Interviewer: Which surface of the target does the binder cover?

Designer: A patch of loops and strands, with helices at its edge, on a DUF3560 domain-containing protein from an unclassified Deinococcus. All structures and binding outcomes here are computed predictions, not measurements.

Interviewer: The target sequence is: NMRKAVEEDKLADYWRGRALGAERRARQKSDPGVVRRRIGRLQEQLRVHERTLAQAPDNRYAQRWHEHLTLRIAFEEGRLASLNPEPFAPLTAYQKGDVVVHKRYGKCQVISVGRVNLKIRQLEGPTRGWEWAAPPHEVKPWTEPQPQPE

The starting design, a 73-residue helical minibinder, is: QKKLSKKQEKKLKKAVKSLAKIGDTYPDSKKAQKLFKKAIKFLKKRASKLKSVAELEEVYSELFDNVAQQLNQ

In silico complex, binder last:
């Protein structure tokens, strides 16, 4: 059992390392995806302070953070624009049932359209059937090949 | 209909334990905990359709990479 426990710990460390490695690679790249995710985190923090201000408009702590986060988001949006990111279809372009292509996981089907993300299900690959919420900048509409006219 | 081999069962048990252990390292994140629980359920359900330990490892790797990207959001 000690040998088995050691092997299980090594497997857990391997998977933890893969998760941390993926996170580190995303942070180290100056690409639009990294900047978009950072903006999303800042917007989520901004919403927290907006809720505080809705209940306590004179809360000076929330006022200062709201101002800071607003400026920080504007800065990051400028950085995103300077990277000339590839455009992507907005959430309103999708509906339940659509087939999309995820840049990493291939063909997926839209299960529902959320406020910020698309809930999609993988149609192919080892994890076909797996569902998760993906941001719209990670997918493209899929178009079935058309027969060529003669 | 496929039954898991003893090798596949052993690997699946280790995989489930590993995902549960990793999920426990996020005690303050209900989203992470739910995500790892969902991943464990998916893996158990998928495992009955797999033919080899190698296929199980592929599902593992892809599932874990997807979970990791979601934790990065």

In the binder's second helix, Phe42 rests against the target's Thr127, Gly129 and Trp130. Is predicted binding stronger or weaker with Phe42→Ile?

Designer: Much weaker, with no reliable pose. A branched side chain probably cannot replace the broad, flat ring lying across this stretch.

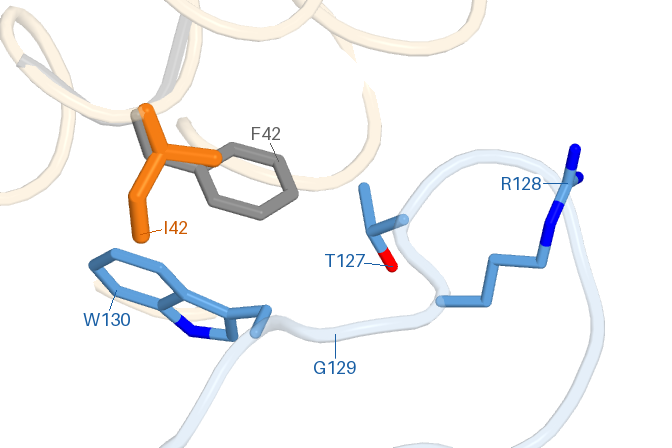
Phe42→Ile near the target's Thr127, Gly129 and Trp130, with the old side chain gray, the new one orange and target residues blue. Throughout, dashed lines are the polar contacts of just the one model drawn; the discussion ignores those that don't recur across predictions.

Interviewer: The binder's Arg46 hydrogen-bonds to the target's Pro126 backbone and leans on Arg128, despite their like charges. Its Glu58 touches target Pro126, and its Gln69 grazes target His102, Tyr105 and Glu138. Would Arg46→Thr, Glu58→Leu and Gln69→His together hurt its grip?

Designer: Yes, predicted binding weakens greatly, and the placement becomes uncertain. No single substitution can take the blame.

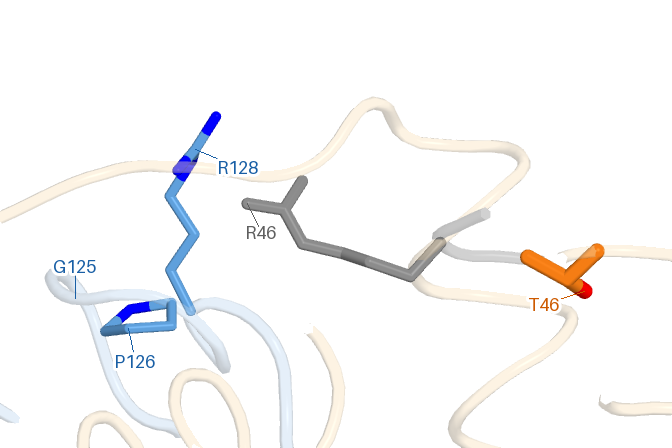
Arg46→Thr beside the target's Gly125, Pro126 and Arg128.

Interviewer: Would you expect Arg46→Asn alone, at that same contact with the target's loop, to loosen the hold?

Designer: Yes, the modelled hold loosens sharply, leaving no dependable pose. Asparagine is probably too short to reach the backbone, a link this incumbent seems to need.

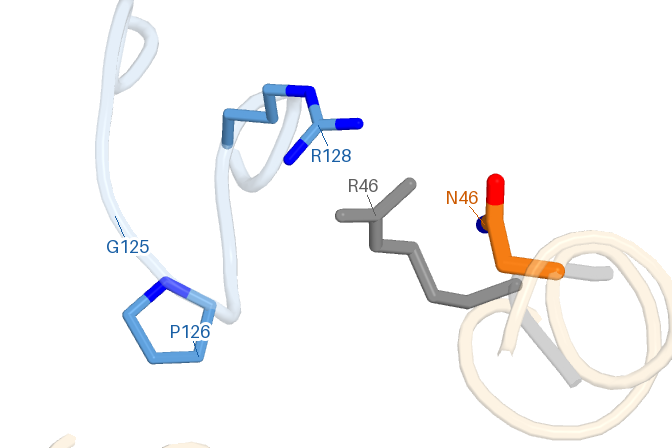
Arg46→Asn beside the target's Gly125, Pro126 and Arg128.

Interviewer: Gln69, in the binder's third helix, only brushes the target. How does Gln69→Arg compare with the incumbent?

Designer: It outperforms it in predicted affinity and becomes the incumbent. The pose shifts, and the binder's Glu62 moves from target Pro126 to Thr127. Arg69 lies against the target's Tyr105, and that longer reach may outweigh the like charge of nearby target Arg104.

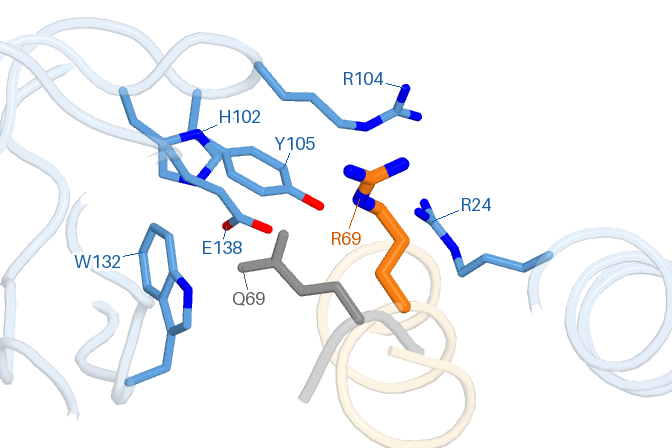
Gln69→Arg among the target's Arg104, Tyr105 and Glu138.

Interviewer: The binder's neighboring Ala68 has no lasting target contact. Weaker or stronger with Ala68→Leu?

Designer: Stronger in the prediction, so it is carried forward with Arg69. The binder repositions, and the leucine just grazes the target's Leu20. So faint a contact does not fully explain the gain.

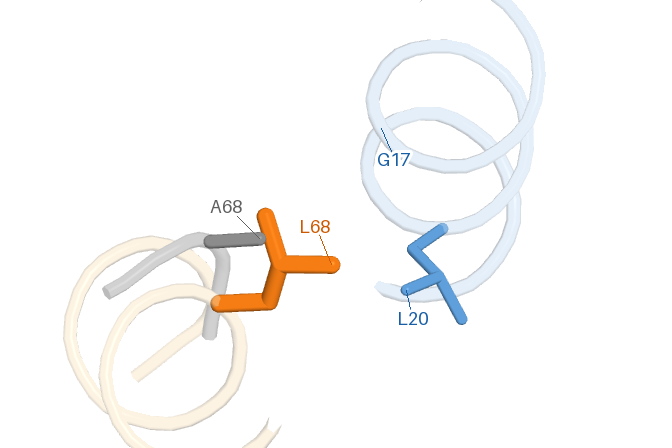
Ala68→Leu near the target's Gly17 and Leu20.

Interviewer: Lys21, in the binder's first helix, also lacks a steady contact. How would binding shift with Lys21→Leu?

Designer: It is predicted to stay about level, so the incumbent stands. The leucine meets the target's Lys10, apparently to little effect.

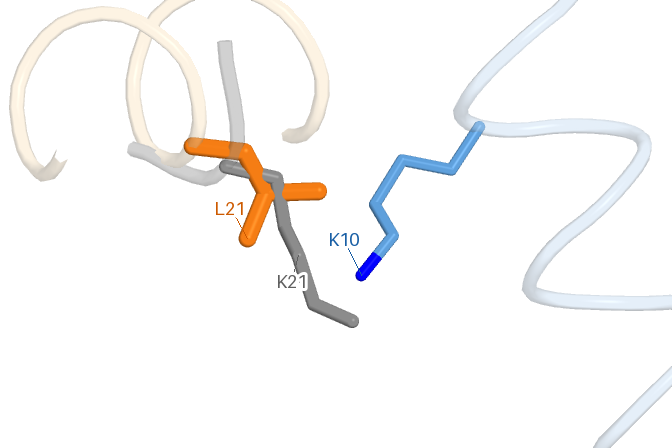
Lys21→Leu near the target's Lys10.

Interviewer: Back at the binder's ring over target Thr127, Gly129 and Trp130, is Phe42→His stronger or weaker?

Designer: Far weaker, as modelled. Histidine keeps Gly129 and Trp130 but loses Thr127. In the shifted pose, the binder's Tyr60, Ser61 and Leu63 pick up target Trp15, Arg18 and Thr127, respectively. A smaller, more polar ring seems a poor stand-in for phenylalanine.

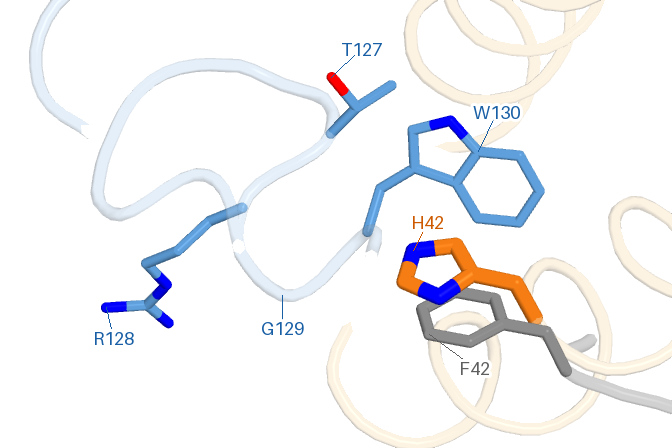
Phe42→His beside the target's Thr127, Gly129 and Trp130.

Interviewer: One candidate combines Lys21→Met, at that non-contacting position, Arg46→Val, at the bond to target Pro126, and Gln73→His, where the binder's tip touches target Pro135. Would that hurt the grip?

Designer: Yes, the predicted loss is large, and no pose is trustworthy. Losing Arg46 is a plausible cause, given the asparagine result, but this candidate does not isolate it.

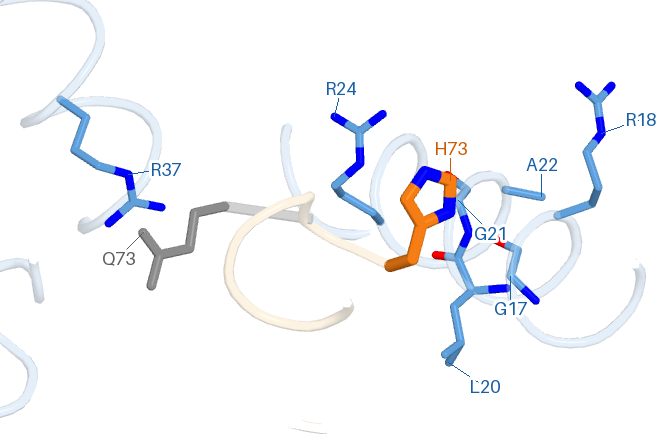
Gln73→His with the target's Arg18, Leu20, Arg24 and Arg37.

Interviewer: Would Lys21→Tyr, replacing a lysine with no steady partner, loosen the hold?

Designer: No, the computed hold is essentially unchanged, and Lys21 stays. Tyrosine finds no steady partner either, though the binder's Leu63 gains target Thr127. This position seems peripheral.

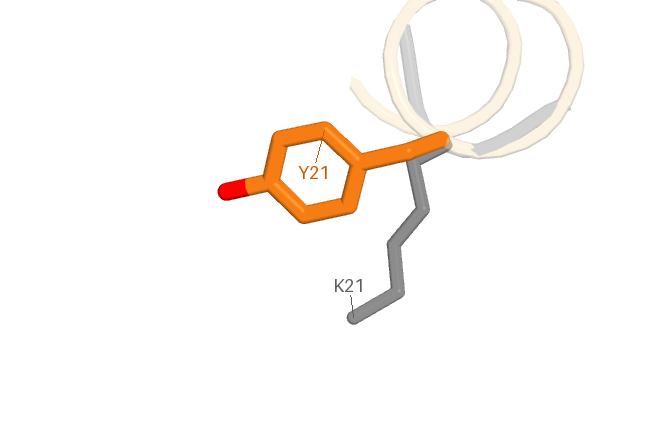
Lys21→Tyr, with no target residue close enough to draw.

Interviewer: Arg46→Ala replaces the binder side chain that reaches target Pro126 and Arg128. How does it compare?

Designer: It falls far short in predicted affinity, without a convincing placement. Alanine's side chain cannot hydrogen-bond, which again suggests that this incumbent depends on the backbone link.

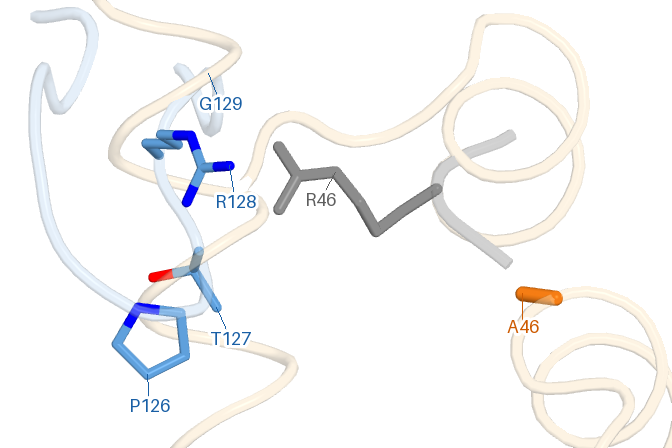
Arg46→Ala near the target's Pro126, Thr127 and Arg128.

Interviewer: The binder's Gln73 sits against target Pro135. Weaker or stronger with Gln73→Glu?

Designer: Weaker, by prediction. The glutamate instead touches target Arg37 and makes a backbone hydrogen bond with target Arg41, while the binder's Arg69 settles against target Arg104. It also lies near the target's Glu138, and that repulsion may be the cost.

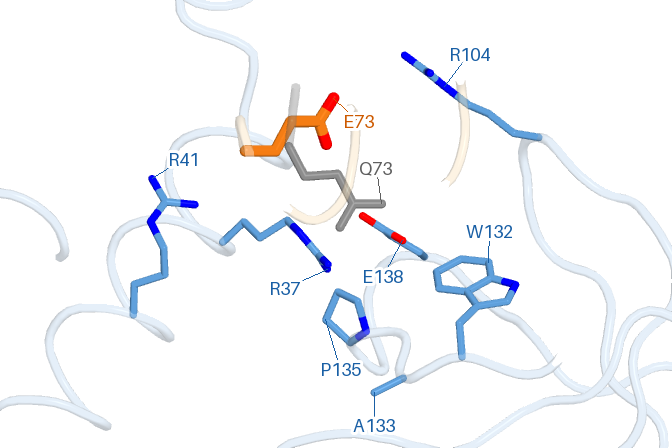
Gln73→Glu among the target's Arg37, Arg41, Pro135 and Glu138.

Interviewer: The binder's Gln70 rests on target Trp132. How would binding shift with Gln70→Ala?

Designer: It is expected to weaken greatly, and the pose becomes unreliable. Alanine is probably too small to cover the tryptophan ring as glutamine does.

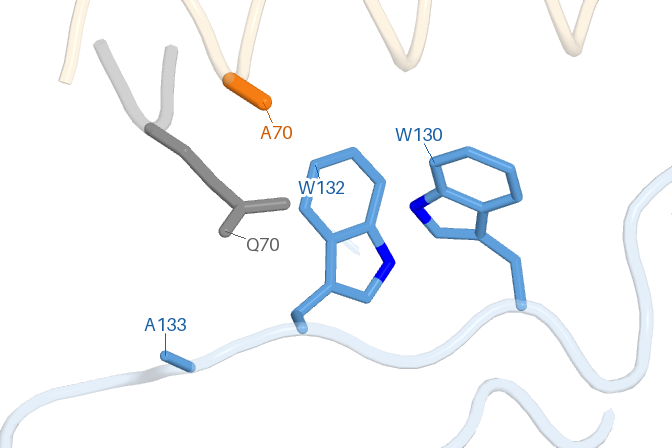
Gln70→Ala near the target's Trp130, Trp132 and Ala133.

Interviewer: The binder's Val59 touches target Pro126. Is Val59→Ile stronger or weaker?

Designer: Neither; predicted binding is about equal, so valine stays. Isoleucine only skims target Pro126 and Thr127, while the binder's Leu63 gains Thr127. Extra bulk here seems to add little.

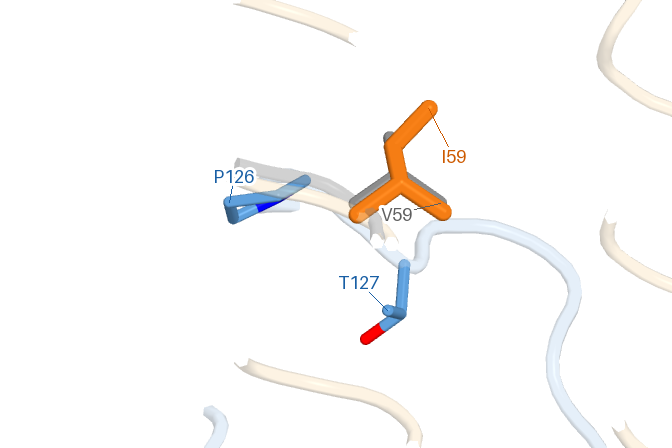
Val59→Ile beside the target's Pro126 and Thr127.

Interviewer: In the incumbent, Arg69 now forms a salt bridge with target Glu138, close to the positive target residues Lys103 and Arg104. Would Arg69→Asn hurt the grip?

Designer: Yes, severely, in the prediction. The pose shifts, asparagine leans on Arg104, and the binder's Asn66 trades its hydrogen bond to target Tyr105 for a backbone one. The lost salt bridge probably matters more than any relief from repulsion.

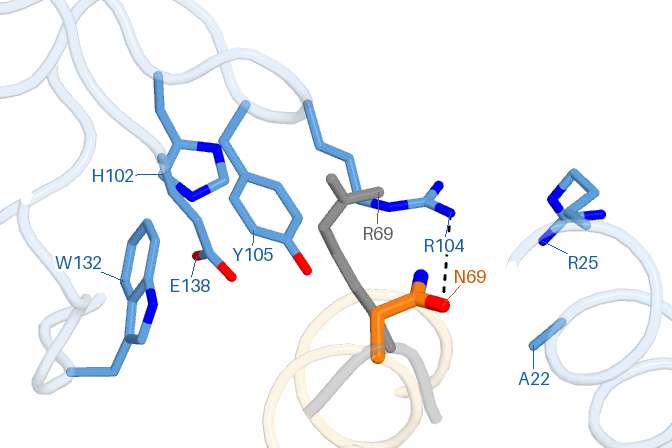
Arg69→Asn near the target's Arg104, Tyr105 and Glu138.

Interviewer: Consider Phe42→Ala, Glu58→Ile and Val67→Ile together. The binder's Phe42 covers target Thr127, Gly129 and Trp130, its Glu58 touches Pro126, and its Val67 brushes Trp130. Would the hold loosen?

Designer: Yes, the modelled hold is far looser, with no settled pose. Removing the ring is the likeliest reason, given the earlier Phe42 candidates, though the other substitutions may contribute.

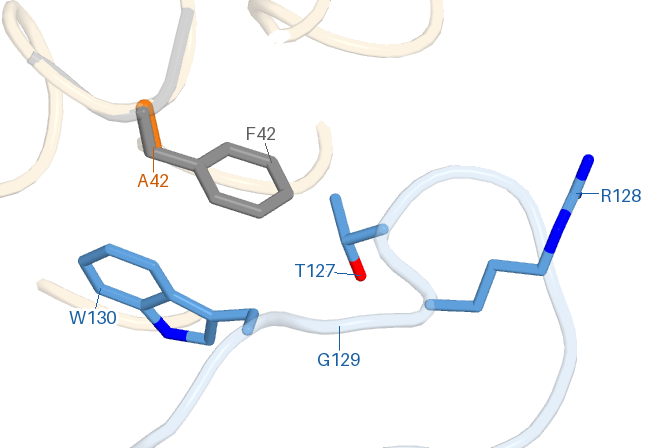
Phe42→Ala near the target's Thr127, Gly129 and Trp130.

Interviewer: How does Arg69→Ser, at the binder's salt bridge to target Glu138, compare with the incumbent?

Designer: Its predicted affinity is far lower. Serine hardly reaches target Tyr105, the binder's Asn66 loses its hydrogen bond to that tyrosine, and its Gln73 leaves target Pro135. Like asparagine, serine lacks the length and charge this position seems to need.

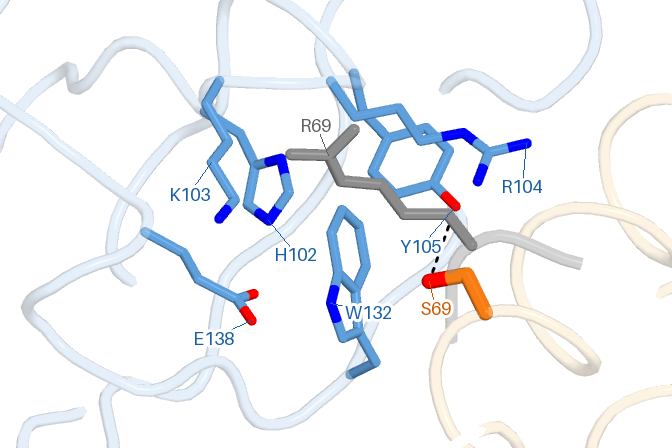
Arg69→Ser near the target's Arg104, Tyr105 and Glu138.

Interviewer: The binder's Glu58, Val59 and Glu62 all touch target Pro126. Weaker or stronger with Glu58→Leu, Val59→Ala and Glu62→Ile?

Designer: Stronger as predicted, and all three enter the incumbent. Each still touches Pro126, and Ile62 also reaches target Tyr105 and Thr127. As the pose shifts, the binder's Leu50 joins in on Pro126, its Leu63 meets Thr127, and its Arg46 adds a hydrogen bond to the target's Gly125 backbone. The binder's Asn66 gives up a hydrogen bond to Tyr105, and its Gln73 leaves target Pro135. Nonpolar side chains probably suit the proline ring better than glutamates do, but the credit belongs to the group.

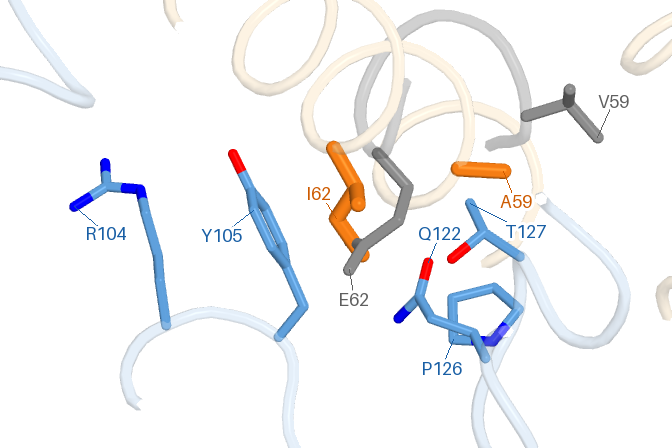
Glu62→Ile and Val59→Ala near the target's Tyr105, Pro126 and Thr127.

Interviewer: The binder's Lys7 and Ala15 have no steady contacts, while its Arg46 bonds to the target backbone at Gly125 and Pro126. How would binding shift with Lys7→Ala, Ala15→Ser and Arg46→Val?

Designer: It is predicted to stay about the same, so the incumbent remains. The pose moves, Ala7 and Ser15 find no steady partners, and Val46 merely brushes Pro126. Earlier candidates lacking Arg46 fared far worse. Perhaps the new nonpolar packing now holds the loop without it, though the accompanying substitutions leave that uncertain.

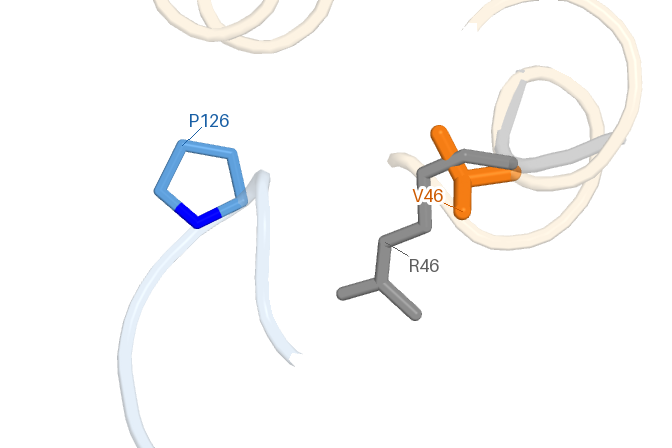
Arg46→Val near the target's Pro126.

Interviewer: Which design is best overall?

Designer: The one carrying Glu58→Leu, Val59→Ala, Glu62→Ile, Ala68→Leu and Gln69→Arg. Its predicted binding is far better than the starting design's, and its interface is modelled with confidence.

Its sequence is: QKKLSKKQEKKLKKAVKSLAKIGDTYPDSKKAQKLFKKAIKFLKKRASKLKSVAELELAYSILFDNVLRQLNQ

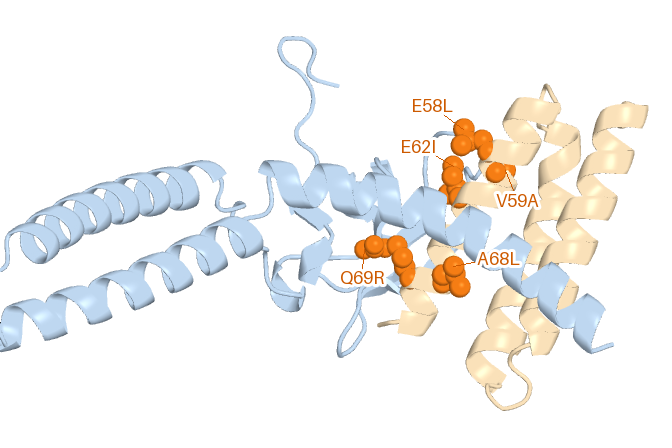
The final complex, with the target pale blue, the binder pale orange and side chains that differ from the start as orange spheres.

Interviewer: What does this target want from a binder?

Designer: The predictions favor covering its proline loop and tryptophans. That means a large, nonpolar ring at binder position 42 over target Thr127, Gly129 and Trp130, and glutamine rather than alanine at 70 against target Trp132. Around target Pro126 and Thr127, they favor a nonpolar cluster of binder Leu50, Leu58, Ala59, Ile62 and Leu63.

At binder position 69, they favor a long, positive side chain that reaches target Tyr105 and Glu138. Leucine at 68 helps for less clear reasons. The binder's Lys38 bonds to the target's Glu131 backbone, its Asp65 pairs with target Arg104, and its Asn66 bonds to target Tyr105 and Trp130, though no candidate tests those positions.

The predictions argue against replacing the binder's Phe42 with something smaller, shortening Arg69 or Gln70, or putting glutamate at 73. Arg46 is best kept, especially when the nonpolar cluster is incomplete, while changing position 21 offers little.